# Side-chain swaps in a minibinder against an AraC-family regulator

The target, an AraC-family transcriptional regulator from Veillonellaceae (possibly one domain of it): MKNIREMQKSGMLPDGQAYRIEDETGRAELTVYTVYPGIMLMYMDIHKPELSCEANPMPDVFAINHCEEGRIECNFHSGEYLYMGEGDMSVGWRRHSAYCHNAVFPLSHYHGVTILLSLPQAQKVFDKQLGKNAIDLKAMSLRFCGHRDFSVIMQEDAGLKHLFYELYHVPETIKKQYFRIKILEILLFLSTIEKPPRDKREPLTLQQVSIVKAVQKEITAHMTRRFTVEHLAKKHGISQTTLKKCFKGVYGSTISQYVKEYRMVKAKELLLHTDDSIMEIANCVGYENSSKFAVAFQKIIGQLPGEFRRSY

The starting 63-residue minibinder: MFKLTYEERQELFDLAAEAGVDNEQAREVAAELFLELNGFVPNPFSKEEFEEIREALKKAIKK

Folding the sequences together gives this model.
């Protein structure tokens, strides 16, 4: 199991550090910026199903996470599972590991950002920048987490959707100054929320997650076969309604859409790495009609199969 | 295997913060500790590296 310490440091960025890892399961890049004393910003660009990690707690450290693309599994000691997908925000303490030791990415993809606050030091920064006692960061952190070490926050109800978008589109020449302004803006807005609108989505159980992952294994191992939700639910001992809900909870899409997208990813790989005809590739991924395959491929990949192959 | 204690981790983090964001070594140390805190980098420093870094940051702060 490879650690990120085995990653090659990619060099010094103006105010940040980049770390990379690549192995048989994919690649990952982490970029860390020190924005203020005690305030750090980490971007994650993950193209792997899992990263080995073992968190080391610190008592006064609080994190704010946002997902731009992909999905990440949040597994808690309580035996509950929550998933962050596109547009989701979460907050949490690092004083006890609330997470499992490995970071798991159900779509083998995660693009996101983490703001890490050492609360005593971060408080000094805000006092200097915004005036003494303008923001009580410890009180804010307690409001967001309550009695928990981790919470998913409903962004649309809190008016926070715009705050993270611009973090992903920063011109290189202004990154240093922009991060300093943006971090203050985000925390200032969070400080105005007296009753954080916590996510009302029911967490999944270990059993539900295990069943859904078994279903995903089955449908991808037999991607050319037709299946019904009824058959899958009966086979795995779960109601159709529960299976649909839990599968969408873990993977972010319906079972049908997941299989369609999986087939198109496999077709893309075949187009790039073989000389097989378009018809042969369509059949390999479960399409009897090459015209229907081409339409689906264009819709999901953005190009017709022949055009894709010629351009790569 | 050498592993930073809780107190050593906090000390380095505080020293890096006091040395400031314009200090390159302070940024590197803070990033490594951040990655360790999140479990991505186990044992970022040898015992010798820890001692050298601590002294270097203390010197940077005094300037």
């Amino acid at each position: 199991m490879k650690n990120i310490r085995e990653m090659q440091k990619s060099g010094m960025l103006p105010d940040g550090q980049a770390y990379r890892i690549e192995d048989e399961t994919g690649r990952a890049e982490l970029t860390v910026y020190t924005v203020y004393p005690g305030i750090m910003l980490m971007y994650m660009d993950i193209h792997k199903p899992e990263l080995s990690c073992e968190a080391n707690p610190m008592p006064d450290v609080f994190a704010i996470n946002h997902c731009e693309e992909g999905r990440i599994e949040c597994n808690f000691h309580s035996g509950e599972y929550l998933y962050m997908g596109e547009g989701d925000m979460s907050v949490g303490w690092r004083r006890h590991s609330a997470y499992c030791h490995n970071a798991v990415f159900p779509l083998s993809h995660y693009h996101g950002v983490t703001i890490l606050l050492s609360l005593p030091q971060a408080q000094k920064v805000f006092d200097k920048q915004l005036g003494k006692n303008a923001i009580d960061l410890k009180a804010m952190s307690l409001r967001f987490c309550g009695h928990r070490d981790f919470s998913v926050i409903m962004q649309e109800d809190a008016g926070l959707k715009h705050l993270f978008y611009e973090l992903y589109h920063v011109p290189e020449t202004i990154k240093k100054q922009y991060f300093r302004i943006k971090i203050l803006e985000i925390l200032l807005f969070l400080s105005t929320i007296e009753k954080p609108p916590r996510d009302k989505r029911e967490p999944l159980t270990l059993q539900q997650v295990s069943i859904v992952k078994a279903v995903q294994k089955e449908i991808t191992a037999h991607m050319t076969r037709r299946f019904t939700v009824e058959h899958l639910a009966k086979k795995h001992g779960i109601s159709q309604t529960t299976l649909k809900k839990c599968f969408k909870g873990v993977y972010g899409s319906t079972i049908s859409q997941y299989v369609k997208e999986y087939r198109m990813v496999k077709a893309k790989e075949l187009l790039l790495h073989t000389d097989d005809s378009i018809m042969e590739i369509a059949n390999c991924v479960g399409y009897e009609n090459s015209s229907k395959f081409a339409v689906a491929f264009q819709k999901i990949i953005g190009q017709l199969p022949g055009e894709f192959r010629r351009s790569y | 295997m050498f592993k930073l204690t809780y107190e050593e981790r906090q000390e380095l983090f505080d020293l890096a913060a006091e040395a400031g964001v314009d200090n390159e070594q302070a940024r590197e140390v803070a990033a490594e500790l951040f990655l360790e805190l999140n479990g991505f980098v186990p044992n970022p420093f040898s015992k010798e590296e820890f001692e050298e870094i601590r002294e270097a940051l203390k010197k940077a702060i005094k300037k």

The site combined a hydrophobic strand surface on the target, including Leu30, Val32, Met40, Met42 and Leu116, with surrounding loops, notably the one containing Glu54 to Pro59. The binder covered it with its first two helices and the following loop. All structures and outcomes here were computed, with binding inferred from modelled complexes and never measured.

Each round altered the parent, meaning the best design so far. Headings name binder residues.

## Round 1: threonine in place of Val21, methionine in place of Asn38

Predicted binding was stronger, and this design became the parent. In helix 1, Thr21 kept valine's contact with the target's Tyr36 and exchanged Thr34 for Pro37. In helix 2, Met38 gave up a hydrogen bond to the target's Arg94 but packed against that residue and Met42. A flexible, nonpolar chain may suit this edge of the hydrophobic surface, although either swap could explain the gain.

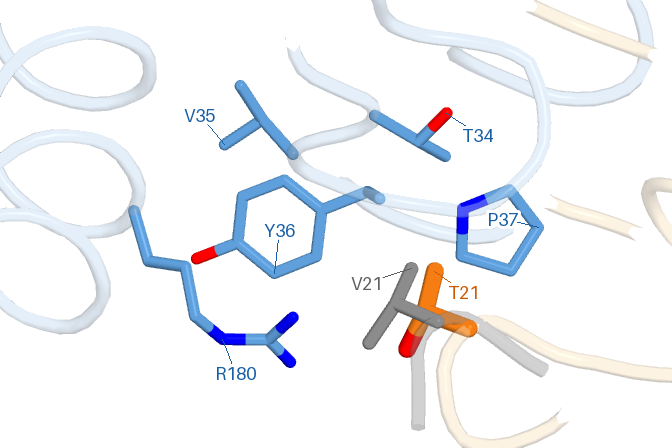
Threonine in place of Val21 near the target's Tyr36 and Pro37, with the old side chain gray, the new orange and target residues blue. These views use one predicted model apiece and draw its polar contacts as dashes; only those that persist from model to model count as bonds in the text.

## Round 2: leucine in place of Phe13, isoleucine in place of Leu35

The pair was predicted to be harmless but brought no gain, so the parent stayed. Ile35, in helix 2, met the same target residues as leucine: Tyr19, Leu30 and Val32. In helix 1, Leu13 lost the ring's packing against the target's Met58 and Ser118, while its backbone hydrogen-bonded to Gln121. Keeping both positions hydrophobic apparently sufficed.

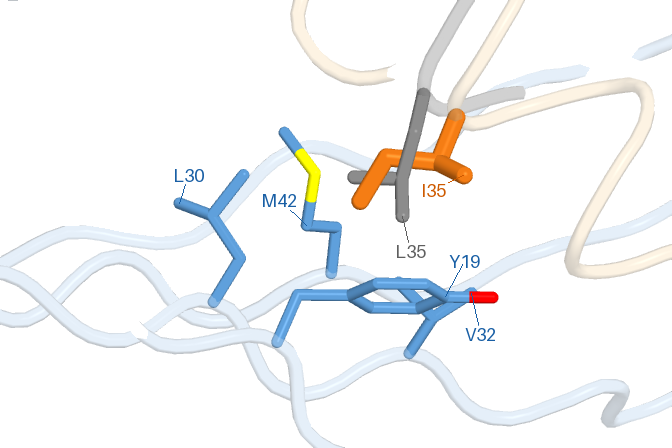
Isoleucine in place of Leu35 beside the target's Tyr19, Leu30 and Val32.

## Round 3: tryptophan in place of Leu35, valine in place of Ile53

Predicted binding was weaker, and the binder could not be placed reliably. Tryptophan may have been too bulky for the patch that accepted leucine and isoleucine. Ile53, in helix 3, had no consistent target contact, but shortening it could have disturbed the binder's fold.

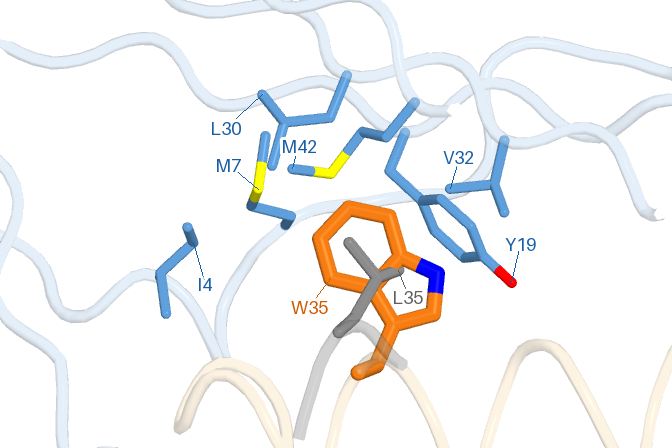
Tryptophan in place of Leu35, with the target's Tyr19, Leu30 and Val32.

## Round 4: leucine in place of Tyr6, leucine in place of Phe34

These swaps were predicted to be harmless, leaving the parent in place. In helix 1, Tyr6 had rested on the target's Met58 and Pro59, whereas leucine only grazed that loop. In helix 2, Leu34 retained the target's Met40 and Leu116 and added Val32 and Met42, perhaps compensating.

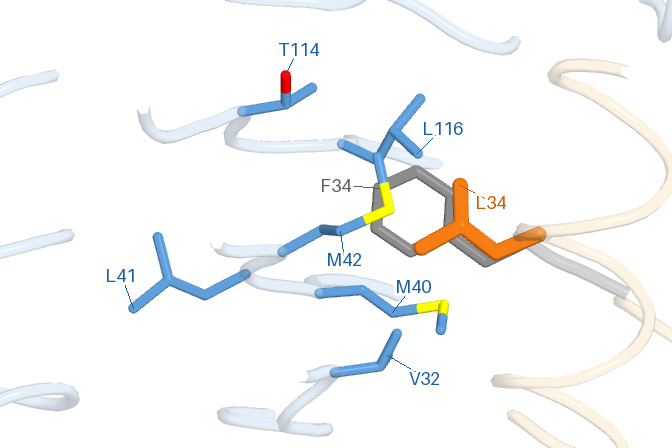
Leucine in place of Phe34 among the target's Val32, Met40, Met42 and Leu116.

## Round 5: phenylalanine in place of Leu37, valine in place of Gly39

This combination was predicted to be very harmful, and no dependable pose emerged. Leu37, near the end of helix 2, had packed against the target's Pro57, Met58, Val61 and Arg94. Its backbone and that of Gly39 had bonded to the target's backbone at Asn56 and Glu54, respectively. A larger ring, or a branched residue replacing flexible glycine, could have disrupted this close pairing.

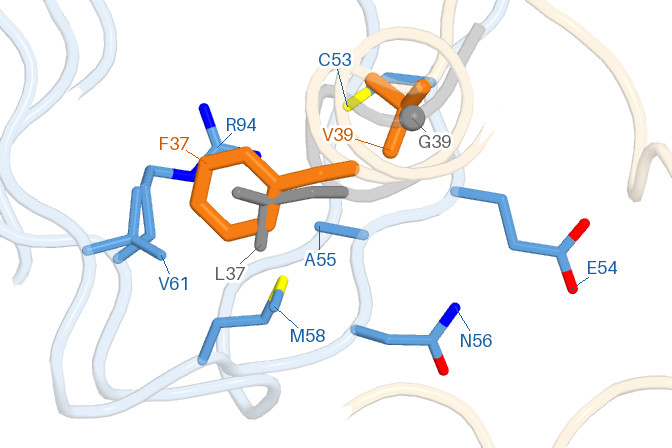
Phenylalanine in place of Leu37 and valine in place of Gly39, near the target's Glu54, Asn56 and Met58.

## Round 6: asparagine in place of Thr21, tyrosine in place of Glu32

Predicted binding was essentially unchanged, and the parent was retained. Asn21 only brushed the target's Val35 and Pro37. Tyr32, in helix 2, lost glutamate's hydrogen bond to the target's Tyr19 and packed against Met7. The binder shifted and formed other contacts, which may have offset these losses.

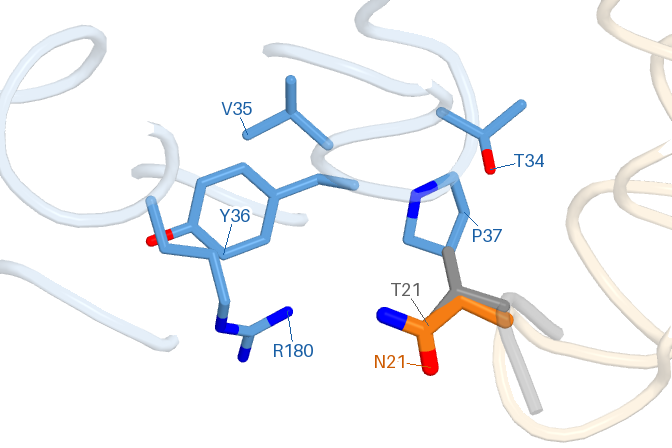
Asparagine in place of Thr21 near the target's Val35, Tyr36 and Pro37.

## Round 7: lysine in place of Phe34, phenylalanine in place of Leu37

Predicted binding was much weaker, with no trustworthy placement. Lysine put a charge where Phe34 had covered the target's Met40 and Leu116, and burying a charge is costly. Phe37 had now appeared in two heavy losses, making it suspect, though it was never tested alone.

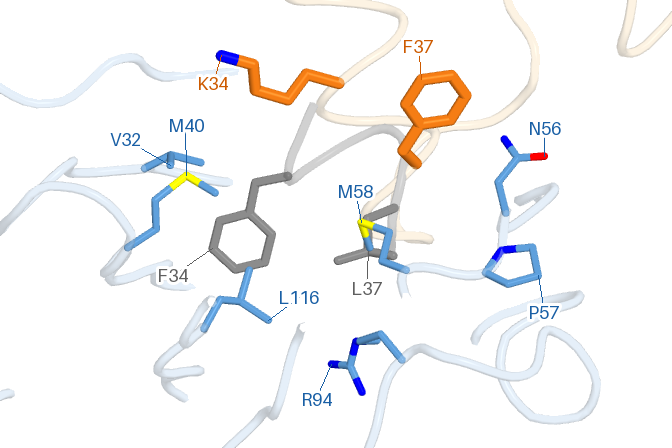
Lysine in place of Phe34 and phenylalanine in place of Leu37, near the target's Met40, Met58 and Leu116.

## Round 8: arginine in place of Glu28, glutamine in place of Glu36

These helix 2 swaps were predicted to be very helpful, and both passed into a new parent. Arg28 kept contact with the target's Met12, reached Gly16 and hydrogen-bonded to the backbone of Leu13. Arginine can donate such a bond to a carbonyl, which charged glutamate cannot. Gln36 preserved the backbone hydrogen bond to the target's Asn56.

The binder also shifted, bringing its Arg9 against the target's Pro57 and its Gln10 against Pro59 and Asp60, while losing a bond to Gln121. The gain may reflect this new seating as much as either side chain.

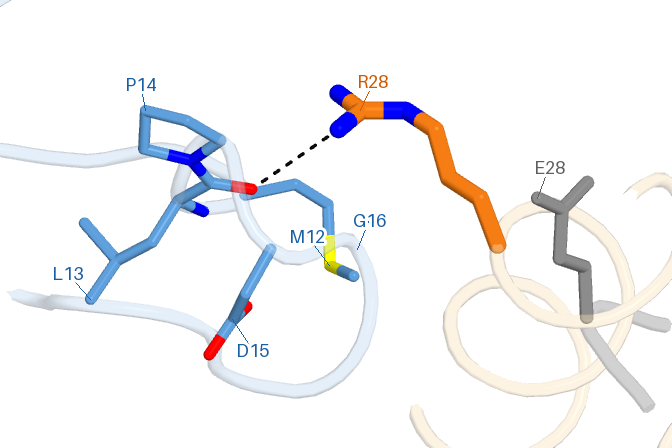
Arginine in place of Glu28 beside the target's Met12, Leu13 and Gly16.

## Round 9: lysine in place of Phe13, lysine in place of Arg28

Predicted binding was far weaker, and the pose became uncertain. In the new parent, Phe13 lay against the target's Met40, Met58, Val61, Leu116 and Ser118, a largely nonpolar setting ill suited to lysine. Lys28 kept the positive charge but may have lacked arginine's reach and hydrogen-bonding geometry.

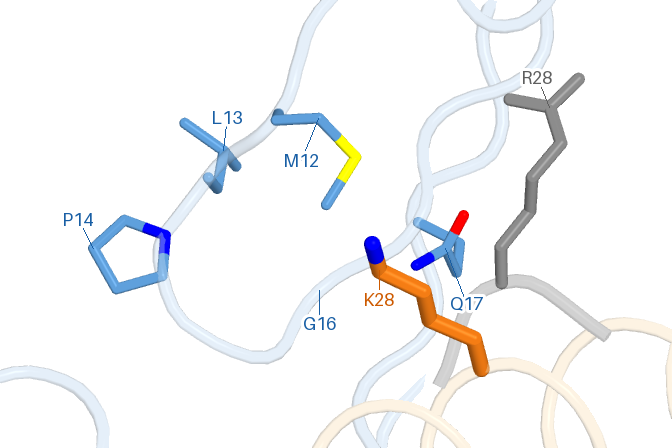
Lysine in place of Arg28 near the target's Met12, Leu13 and Gly16.

## Round 10: phenylalanine in place of Ala17, aspartate in place of Arg27

The pair was predicted to be very harmful. Locally, it looked attractive: Phe17, in helix 1, extended alanine's packing to the target's Ile39 and Ser118. Asp27, in helix 2, turned an unfavorable approach to the target's Lys176 into a salt bridge. However, arginine's bond to the target's Asp15 backbone disappeared, and the binder shifted, loosening helix 1 from Pro57 and Met58. Those losses probably outweighed the gains.

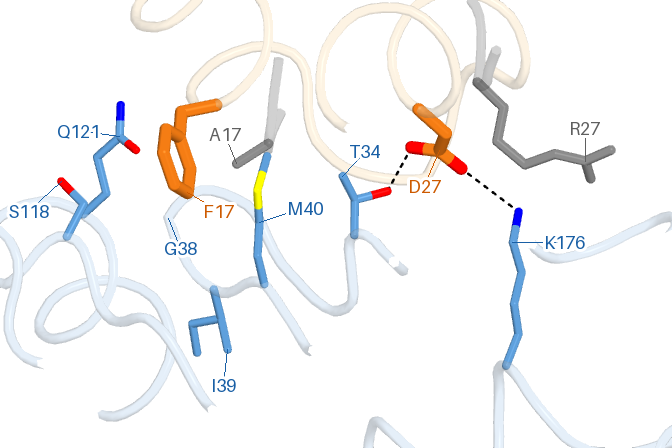
Phenylalanine in place of Ala17 and aspartate in place of Arg27, with the target's Gly38, Met40 and Lys176.

## Round 11: valine in place of Phe13, threonine in place of Ala31

Predicted binding was weaker. As the binder moved, Val13 left the hydrophobic patch for the target's Met1 and Met12, and Thr31, in helix 2, left Val32 for Gln17. Valine may have been too small to anchor helix 1, or threonine too large and polar for alanine's spot.

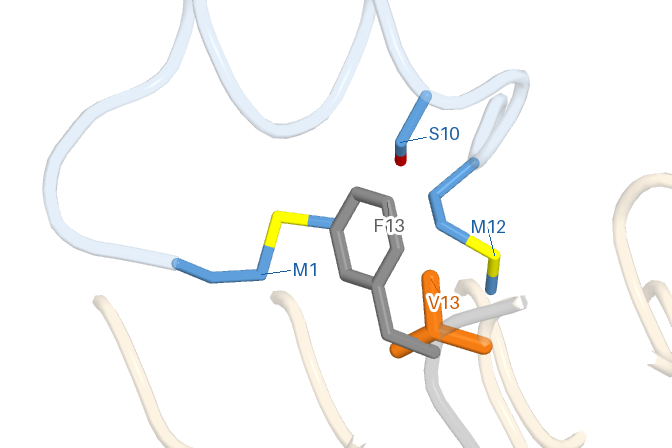
Valine in place of Phe13 near the target's Met1 and Met12, with the old binder laid onto the new pose.

## Round 12: asparagine in place of Arg27, leucine in place of Arg28

Removing both arginines was predicted to be very harmful. Their hydrogen bonds to the target's backbone at Asp15 and Leu13 gave way to simple packing against Thr34 and Gln17. The binder shifted and lost contacts with the target's Pro57 and Asp60, suggesting that the arginines had helped orient it.

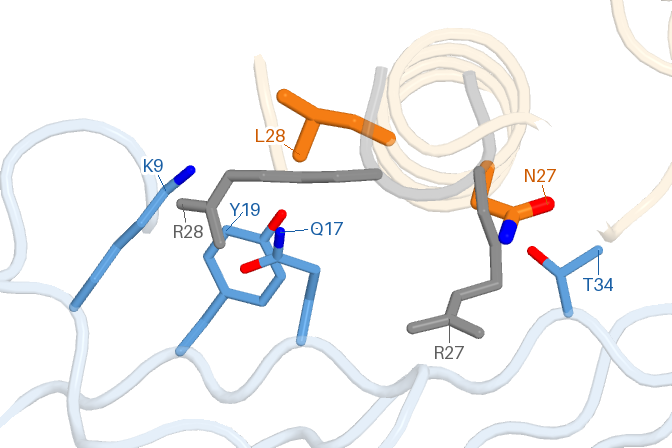
Asparagine in place of Arg27 and leucine in place of Arg28, near the target's Gln17 and Thr34, with the old binder laid onto the new pose.

## Round 13: tryptophan in place of Phe13, isoleucine in place of Phe34

Predicted binding came out weaker. Trp13 retained much of phenylalanine's packing and hydrogen-bonded to the target's Ser118, but the binder's Gln10 lost its bond to that serine. Ile34 no longer reached the target's Met42 or Leu116. Crowding at one position or poorer coverage at the other could explain the decline.

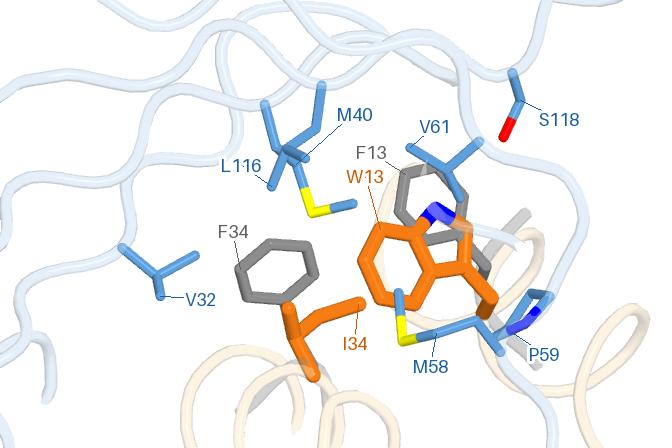
Tryptophan in place of Phe13 and isoleucine in place of Phe34, among the target's Val32, Met40, Leu116 and Ser118.

## Round 14: valine in place of Thr21, asparagine in place of Arg27

Predicted binding was much weaker. Val21, the starting residue, still packed against the target's Tyr36 and added Pro37. Asn27 abandoned Asp15 and Gln17 for the target's Thr34, and the pose moved. Every replacement of Arg27 had accompanied a shift and a large loss, which implicated it without isolating it.

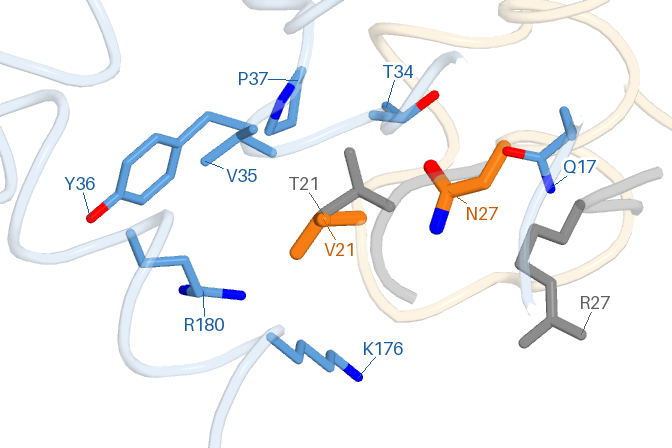
Valine in place of Thr21 and asparagine in place of Arg27, near the target's Thr34, Tyr36 and Pro37.

## Round 15: lysine in place of Arg9, leucine in place of Phe34

These conservative swaps were predicted to be harmful. In helix 1, Lys9 hydrogen-bonded to the target's Asn56 but lost arginine's packing and backbone bond at Pro57. Leu34 lost contact with the target's Met42. Its tolerance in round 4 pointed toward lysine as the cause, although the parent had since changed.

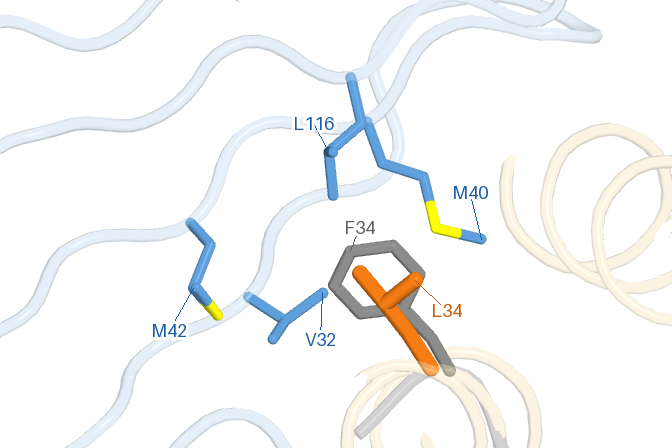
Leucine in place of Phe34 beside the target's Val32, Met40, Met42 and Leu116.

## The resulting design

The best design came from round 8 and carried Thr21, Arg28, Gln36 and Met38. Its modelled interface was confident, and its predicted binding was much stronger than at the start.

Its sequence: MFKLTYEERQELFDLAAEAGTDNEQARRVAAELFLQLMGFVPNPFSKEEFEEIREALKKAIKK

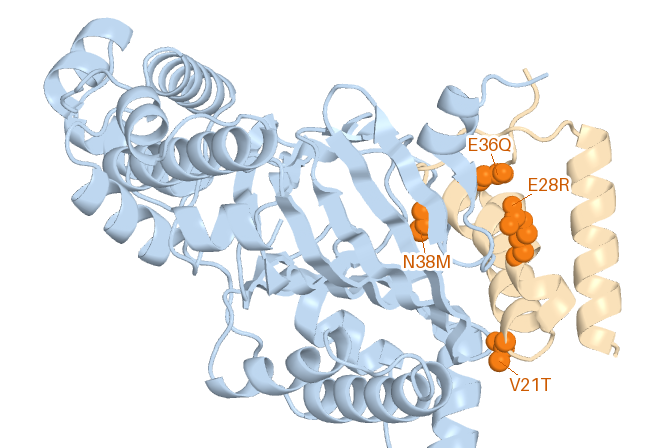
The final complex, with the target pale blue, the binder pale orange and side chains differing from the start as orange spheres.

## What this target wants from a binder

The predictions favored a hydrophobic center, with the binder's Phe13, Phe34, Leu35, Met38 and Phe40 covering the target's strands. Leucine at 13 or 34 and isoleucine at 35 were tolerated in an earlier parent. Around this center, they favored arginines at binder positions 9, 27 and 28, each bonding to target backbone. Leu37 and Gly39 were retained beside the target's Asn56 and Glu54, with neutral glutamine at 36. Position 21 appeared more permissive.

The predictions disfavored designs with lysine in the hydrophobic center, extra bulk at 13, 17, 31, 35, 37 or 39, valine at 13, or replacements for those three arginines. Because every swap had a partner, these preferences remain inferences. New local contacts tended not to pay when helix 1 lost its hold on the target's Pro57 to Asp60.